Tuning a helical minibinder against a Demequina Fis family regulator

The starting design is a 65-residue, three-helix minibinder that rests its first two helices against a Fis family transcriptional regulator from Demequina. All structures here are predicted, and every change in binding is computed rather than measured.

Target sequence: MRWERLFDDLEARLAAEQRAELAAEVAERVVAERSAVAMSARLAAHRGGELVLVLEGGLRIRGTLRSVAADGVLLDMDGGEALIPEHAIVVAESLARRVAARGVVESRLRLTSMLRSLAEQRARVVVETGAGTAAGALVGVGADHVDLEGDGPVRTVALAAVRILRAAPERPF

Starting design: DMTIKELREFGKAITKEIPDLEVAFKLWLNQIEDNAVQNPDPEKQKEIRAFKKKVEKKIKKVMAK

This is the structural model for those sequences.
């Protein structure tokens, strides 16, 4: 049995909404073409490509752009994956000039949703901030923070302060 | 903030876009939970978490082989 058949009921309930999704997609493309090109649109078109990011504090990183979320990106790097909040990106080098409309996933998926997957695995992460580096098992994800459990007390790190979060993936995003 | 309708649309999109369905389902459930956490209205949180349970049940039936 095809996996997608299990959600055929959801697709049937949304059949009339398929026309609404198409109309909304067309309207979004019109708005994007009339607005100044956003870096997120260029990042969406760059998926699968290598790029270099310069982050707040001057950290220069290289990786393959694997995914674009609403508020950040996922890079494949030597030794694992890195989640980088959009607010931490100062420069993107070698970014292709192409643009792409962002789909529903790219426009709505938040880093916190991806981080919850890592927290379910209690993945060991290394988080870099302006105040220093914190490492430990990811044990909690809130609306605007993460909790890390290392050798001492649990540390709560504000996502607004995060420059890069590195993880050895048990399972890719 | 996503409505229940939008969360259903998200689930349809992510299961089509991500070939590994285990990953897609985890991200869908995590997006639903994240929307509950972000919503300050307790009744909306309850509604969103009820939807999450319905999705979890459907996923469990498929994965229980």
């Amino acid at each position: 049995m095809r996996w997608e058949r299990l959600f055929d009921d959801l697709e049937a309930r949304l059949a009339a909404e398929q026309r609404a999704e198409l109309a909304a997609e067309v309207a979004e493309r019109v708005v994007a073409e009339r607005s100044a090109v956003a870096m997120s649109a260029r990042l969406a078109a760059h998926r699968g490509g290598e790029l270099v990011l310069v982050l707040e504090g001057g950290l220069r990183i290289r990786g393959t752009l694997r995914s674009v979320a609403a508020d950040g990106v996922l890079l494949d790097m030597d030794g694992g994956e890195a989640l980088i909040p959009e607010h931490a990106i100062v420069v993107a080098e070698s970014l292709a000039r192409r643009v792409a409309a962002r789909g529903v996933v790219e426009s709505r998926l938040r880093l916190t949703s991806m981080l919850r997957s890592l927290a379910e695995q209690r993945a060991r992460v290394v988080v870099e901030t302006g105040a220093g580096t914190a490492a430990g098992a990811l044990v909690g994800v809130g609306a605007d923070h993460v909790d890390l459990e290392g050798d001492g007390p649990v540390r709560t790190v504000a996502l607004a302060a995060v420059r890069i979060l590195r993880a050895a993936p048990e399972r890719p995003f | 903030d996503m409505t229940i309708k939008e969360l259903r649309e998200f689930g349809k999109a992510i299961t089509k876009e991500i070939p590994d369905l285990e990953v897609a389902f985890k991200l869908w459930l995590n997006q639903i939970e994240d929307n509950a956490v972000q919503n300050p209205d307790p009744e909306k949180q309850k509604e969103i978490r009820a939807f999450k349970k319905k999705v979890e049940k459907k996923i469990k039936k498929v994965m229980a082989k």

Binder helix 1 supplies the greasy side of the interface: Phe10, Ala13, Ile14 and Glu17 gather around the target's Val104 and Val105, while Glu6 pairs with target Arg108. Helix 2 is more polar. Its Asn30 and Gln31 hydrogen-bond to target Ser113, its Asp34 forms salt bridges with target Arg110 and Arg116, and its Val37 and Gln38 lie against target Ala143. Each trial mutates the best design so far, initially this one.

1. Glu9Asp + Val62Ala leaves predicted affinity about the same. These mutations shorten an acid in helix 1 and a hydrophobic side chain in helix 3. Neither position holds a steady contact with the target before or after, which probably explains the tolerance. The starting design stays.

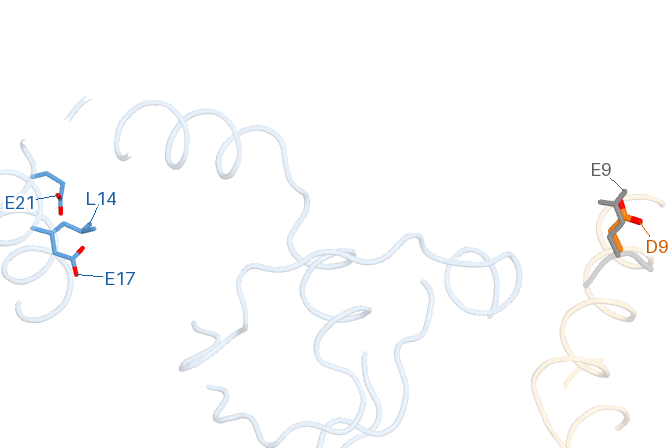
Glu9Asp with target Leu14, Glu17 and Glu21, showing the old side chain in gray, the new one in orange and target residues in blue. These views use one predicted model apiece and draw its polar contacts as dashes; a bond that most other predictions lack is treated as absent in the text.

2. Glu22Tyr + Gln38Trp decreases predicted affinity sharply and is dropped. The variant cannot be placed reliably on the target. Binder Glu22 has no lasting contact, whereas Gln38 hydrogen-bonds to the backbone of target Ala143. Replacing that slim amide with a bulky indole is the likelier cause, though the two helix 2 mutations are not separated.

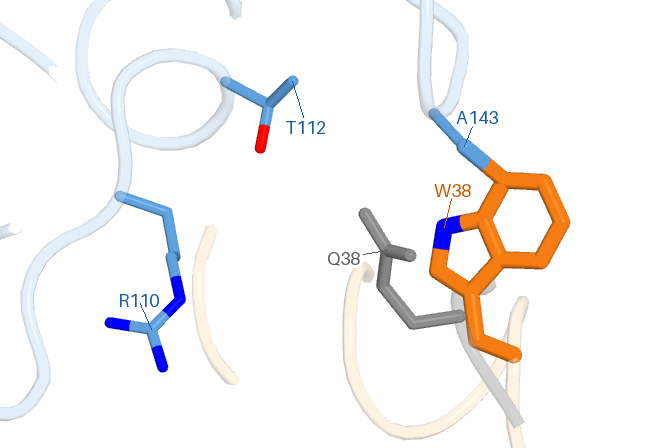
Gln38Trp with target Arg110, Thr112 and Ala143.

3. With Val23Trp, predicted affinity is essentially unchanged. In helix 2, valine only grazes target Phe173, while tryptophan lies against both Phe173 and Ser117. The binder also shifts, losing the hydrogen bond from its Gln38 to target Ala143 and bringing its Glu17 near the like-charged target Glu106. Gains and losses may cancel, and the mutation is not kept.

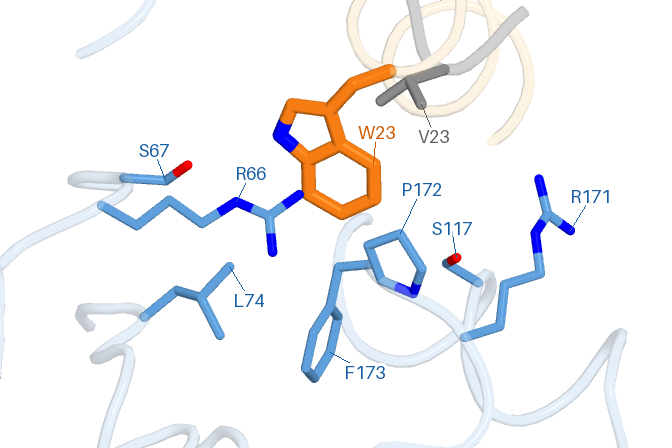
Val23Trp among target residues including Ser117, Arg171, Pro172 and Phe173.

4. Lys5Gly makes no real difference to predicted affinity and is set aside. Glycine generally destabilizes helices, but no cost is apparent at this helix 1 position, where neither residue consistently touches the target.

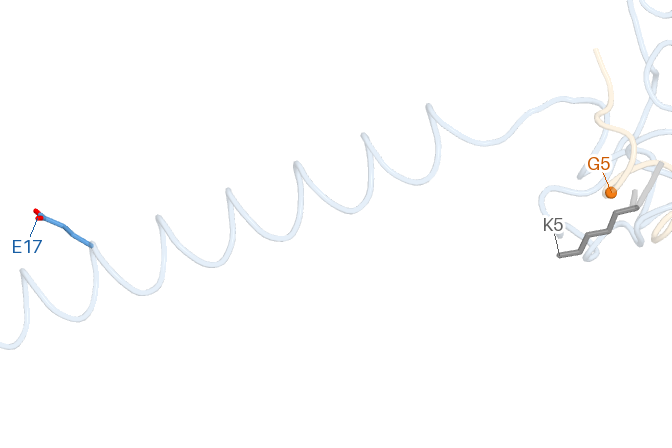
Lys5Gly with target Glu17.

5. Predicted affinity also holds level with Lys5Leu. Leucine suits a helix and offers hydrophobic surface, yet finds no steady partner on the target. With three such different residues behaving alike, position 5 seems to matter little, and the starting design remains the best so far.

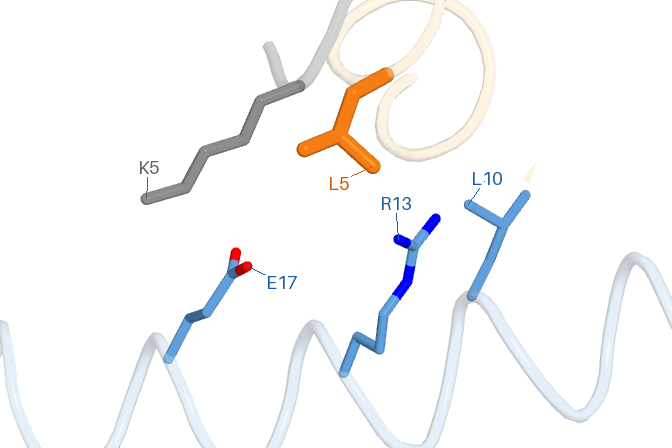
Lys5Leu with target Leu10, Arg13 and Glu17.

6. Gln31Asn + Ile59Val increases predicted affinity, and both mutations carry forward. The shorter amide in helix 2 keeps the hydrogen bond to target Ser113 but gives up one to the backbone of target Arg108. Binder Leu27 moves from target Met114 to Leu109, and binder Glu33 and Asp34 gain packing against target Arg116 and Thr112, respectively. The salt bridge from binder Glu6 is lost. Asparagine may let helix 2 settle more snugly, although Val59, in helix 3 and without a steady target contact, could contribute indirectly.

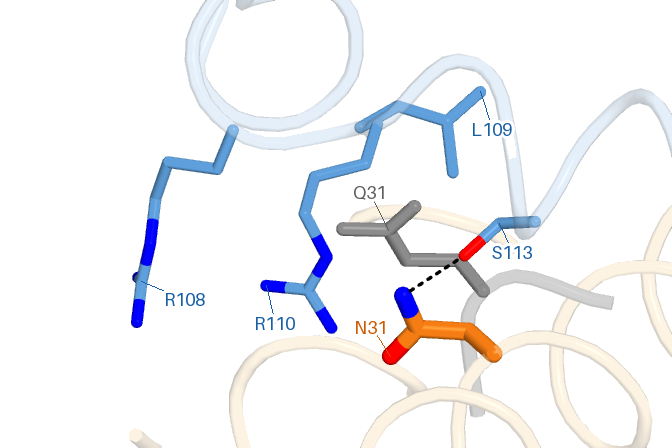
Gln31Asn with target Arg108, Leu109, Router110 and Ser113.

7. Ile14Phe brings a further increase in predicted affinity and joins the best design so far. From helix 1, isoleucine reaches only target Val105, while the larger ring spans Val105 and Leu109, taking over the latter from binder Phe10. Fuller coverage of this hydrophobic patch plausibly explains the gain. Binder Glu17 also picks up a hydrogen bond to the backbone of target Val105, and binder Lys26 forms a salt bridge with target Glu120.

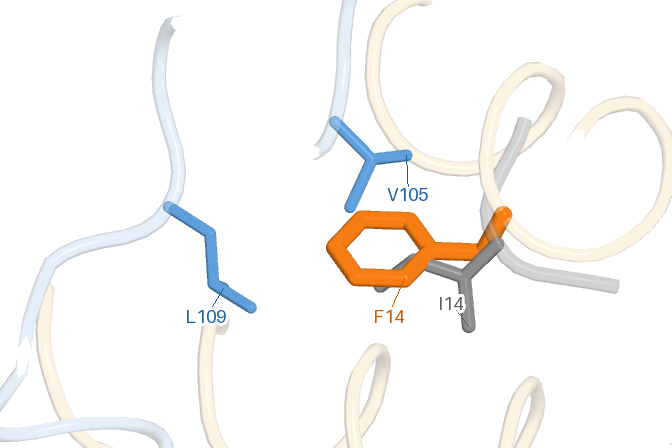
Ile14Phe with target Val105 and Leu109.

8. Glu17Gln causes a large decrease in predicted affinity, leaving no dependable model of the complex. Binder Glu17 nestles against target Gly103, Val104 and Val105 and hydrogen-bonds to the backbone of both valines. They begin a target helix, where exposed NH groups and the helix dipole favor a carboxylate. Glutamine is similar in size but neutral, so the charge appears important. Glu17 stays.

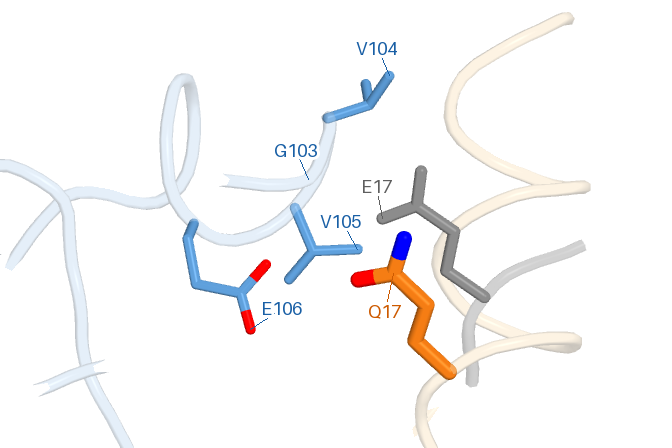
Glu17Gln with target Gly103, Val104, Val105 and Glu106.

9. Predicted affinity decreases with Phe10Ile. The helix 1 ring touches target Val104, Val105 and Arg108, whereas isoleucine misses Val105. Binder Phe14 and Ile18 gain contacts with the two valines, but helix 2 loses packing against target Leu109, Arg116 and Ala143. Hydrophobicity without the ring's reach seems insufficient, and Phe10 is retained.

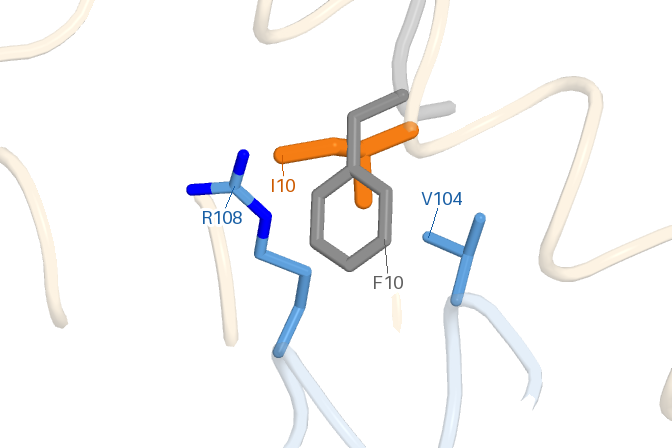
Phe10Ile with target Val104 and Arg108, the old binder overlaid on the new pose.

10. Asn30Gln decreases predicted affinity steeply and is discarded. In helix 2, asparagine hydrogen-bonds to target Ser117 and the backbone of Ser113 while resting against Arg116. Glutamine offers the same amide one carbon farther out, and no convincing bound arrangement emerges. The extra length probably spoils a closely spaced polar fit.

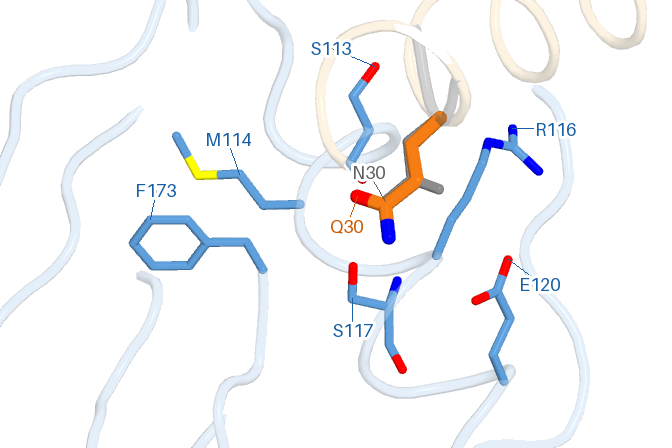
Asn30Gln overlaid on the earlier pose, with target residues including Ser113, Arg116 and Ser117.

11. For Val23Trp + Val62Ile, predicted affinity decreases, so neither is adopted. Tryptophan replaces valine's glancing touch on target Phe173 with packing against Ser117, and binder position 62 has no stable contact either way. These contacts do not explain the loss. Val23Trp alone is neutral in trial 3, but on a different background, so Ile62 cannot simply be blamed.

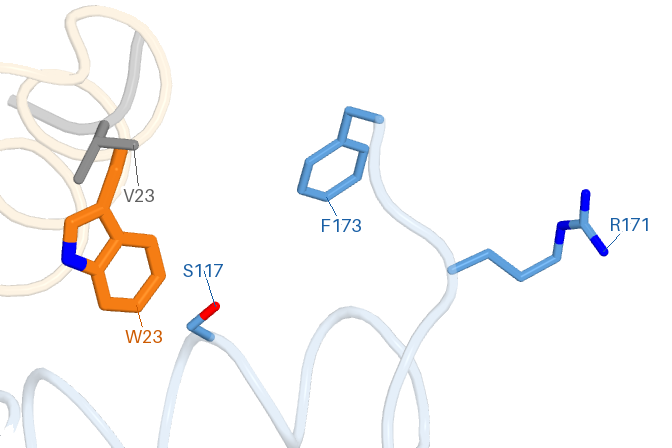
Val23Trp with target Ser117, Arg171 and Phe173.

12. Phe10Lys + Ala13Phe produces a severe decrease in predicted affinity and is rejected. The binder's placement becomes uncertain, so only the old contacts offer clues. Lysine would put a positive charge where Phe10 meets the target's two valines and Arg108, while a ring replacing the small Ala13 could crowd target Val104. Either might be responsible.

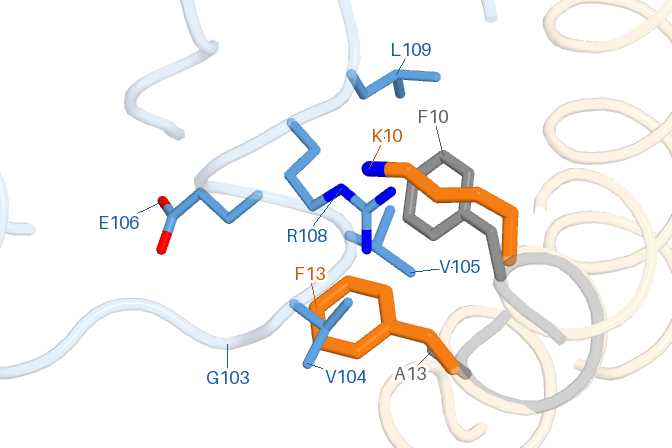
Phe10Lys + Ala13Phe overlaid on the earlier pose, with target residues including Val104, Val105 and Arg108.

13. Predicted affinity decreases greatly with Glu17Gly + Asn30Val, and no trustworthy pose remains. Glycine removes the carboxylate that caps the target helix at Val104 and Val105, and valine's side chain cannot make asparagine's hydrogen bonds to target Ser113 and Ser117. Both binder helices probably lose a polar anchor, in unknown proportions. The trial 7 design stands.

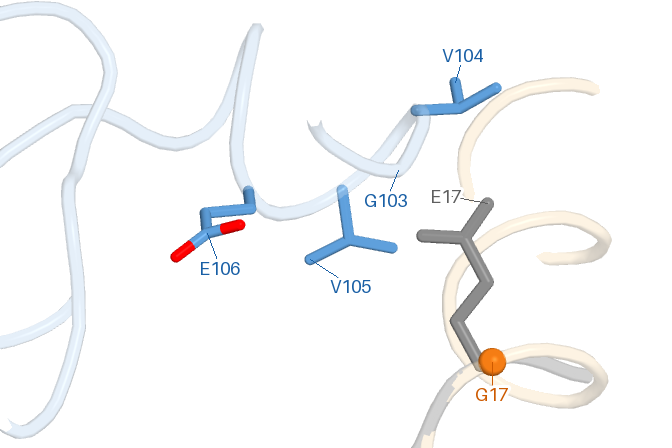
Glu17Gly overlaid on the earlier pose, with target Gly103, Val104, Val105 and Glu106.

14. Thr15Val + Val23Trp increases predicted affinity and becomes the best design so far. Where valine just brushes target Phe173, tryptophan now lies against Arg171 and Phe173. The pose shifts, giving binder Asn30 a hydrogen bond to target Glu120 in place of one to the Ser113 backbone, while binder Lys26 loses its salt bridge. Position 15 in helix 1 makes no steady target contact as either residue. Given trials 3 and 11, tryptophan's value seems to depend on context, and Val15 may help seat it, but the gain belongs to the pair.

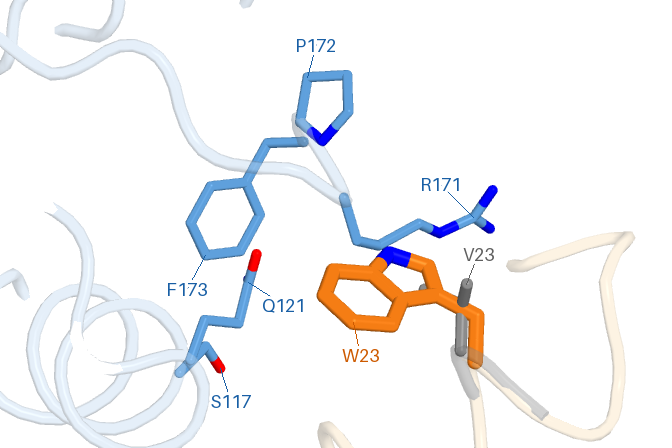
Val23Trp with target residues including Ser117, Arg171 and Phe173, the old binder overlaid on the new pose.

15. With Pro40Lys + Val62Ile, predicted affinity decreases heavily, and the pair is left out. The variant has no well-defined position on the target. Neither original residue has a steady target contact, so the contacts give no explanation. Losing a rigid loop proline or enlarging a helix 3 side chain might disturb the binder's own shape.

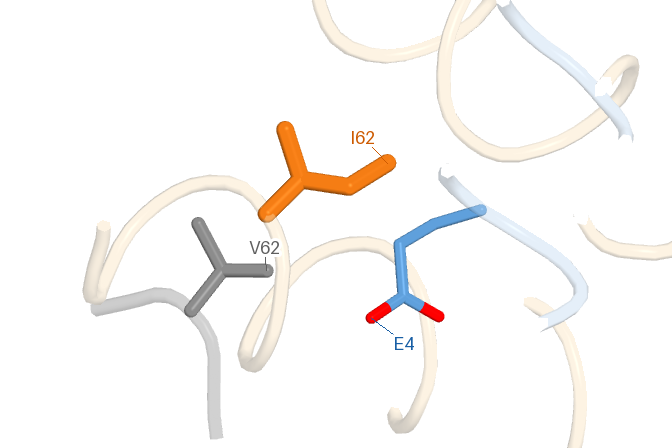
Val62Ile overlaid on the earlier pose, with target Glu4.

16. Phe10Lys alone decreases predicted affinity drastically, with no credible docking arrangement, and is not kept. It trades the ring lying on target Val104, Val105 and Arg108 for a charge that is probably costly to bury and repelled by the arginine. This mutation could account for trial 12 by itself, leaving the effect of Ala13Phe unknown.

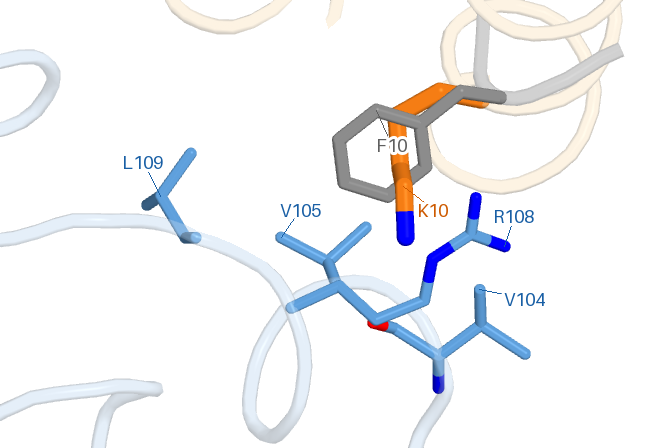
Phe10Lys overlaid on the earlier pose, with target Val104, Val105, Arg108 and Leu109.

The best design overall comes from trial 14 and carries Ile14Phe + Thr15Val + Val23Trp + Gln31Asn + Ile59Val. Its predicted affinity is far above the starting design's, and its interface is modelled with confidence.

Final design: DMTIKELREFGKAFVKEIPDLEWAFKLWLNNIEDNAVQNPDPEKQKEIRAFKKKVEKKVKKVMAK

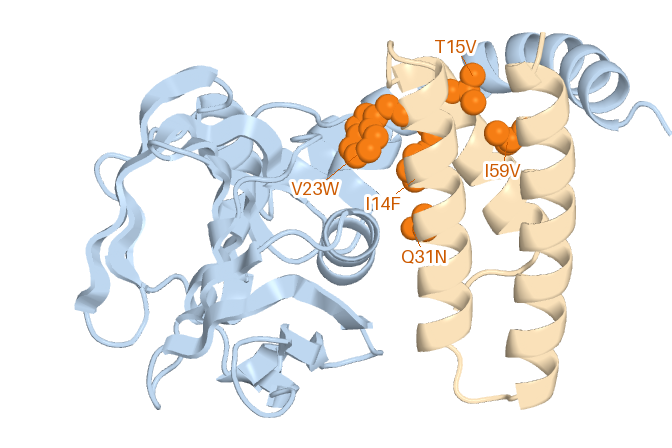
The whole final complex, with the target in pale blue, the binder in pale orange and side chains that differ from the start as orange spheres.

On binder helix 1, the predictions favor aromatic rings at positions 10 and 14 to cover target Val104, Val105 and Leu109, plus glutamate at 17 to cap the target helix. On helix 2, they favor short amides at 30 and 31, facing target Ser117 and Ser113, although Asn31 is only tested alongside Val59. Tryptophan at 23 is favored together with Val15, in a pose where it reaches target Arg171 and Phe173. Binder Asp34, between target Arg110 and Arg116, and Val37 and Gln38, against target Ala143, appear in both the starting and final interfaces, but none is tested alone.

The predictions argue against a positive charge or a smaller hydrophobic side chain at binder position 10, a neutral amide at 17 and a longer amide at 30, and more tentatively against bulk at 38. Positions away from the target, such as 5 and 9, can be forgiving, but Pro40Lys + Val62Ile shows that lacking a contact does not make a mutation safe.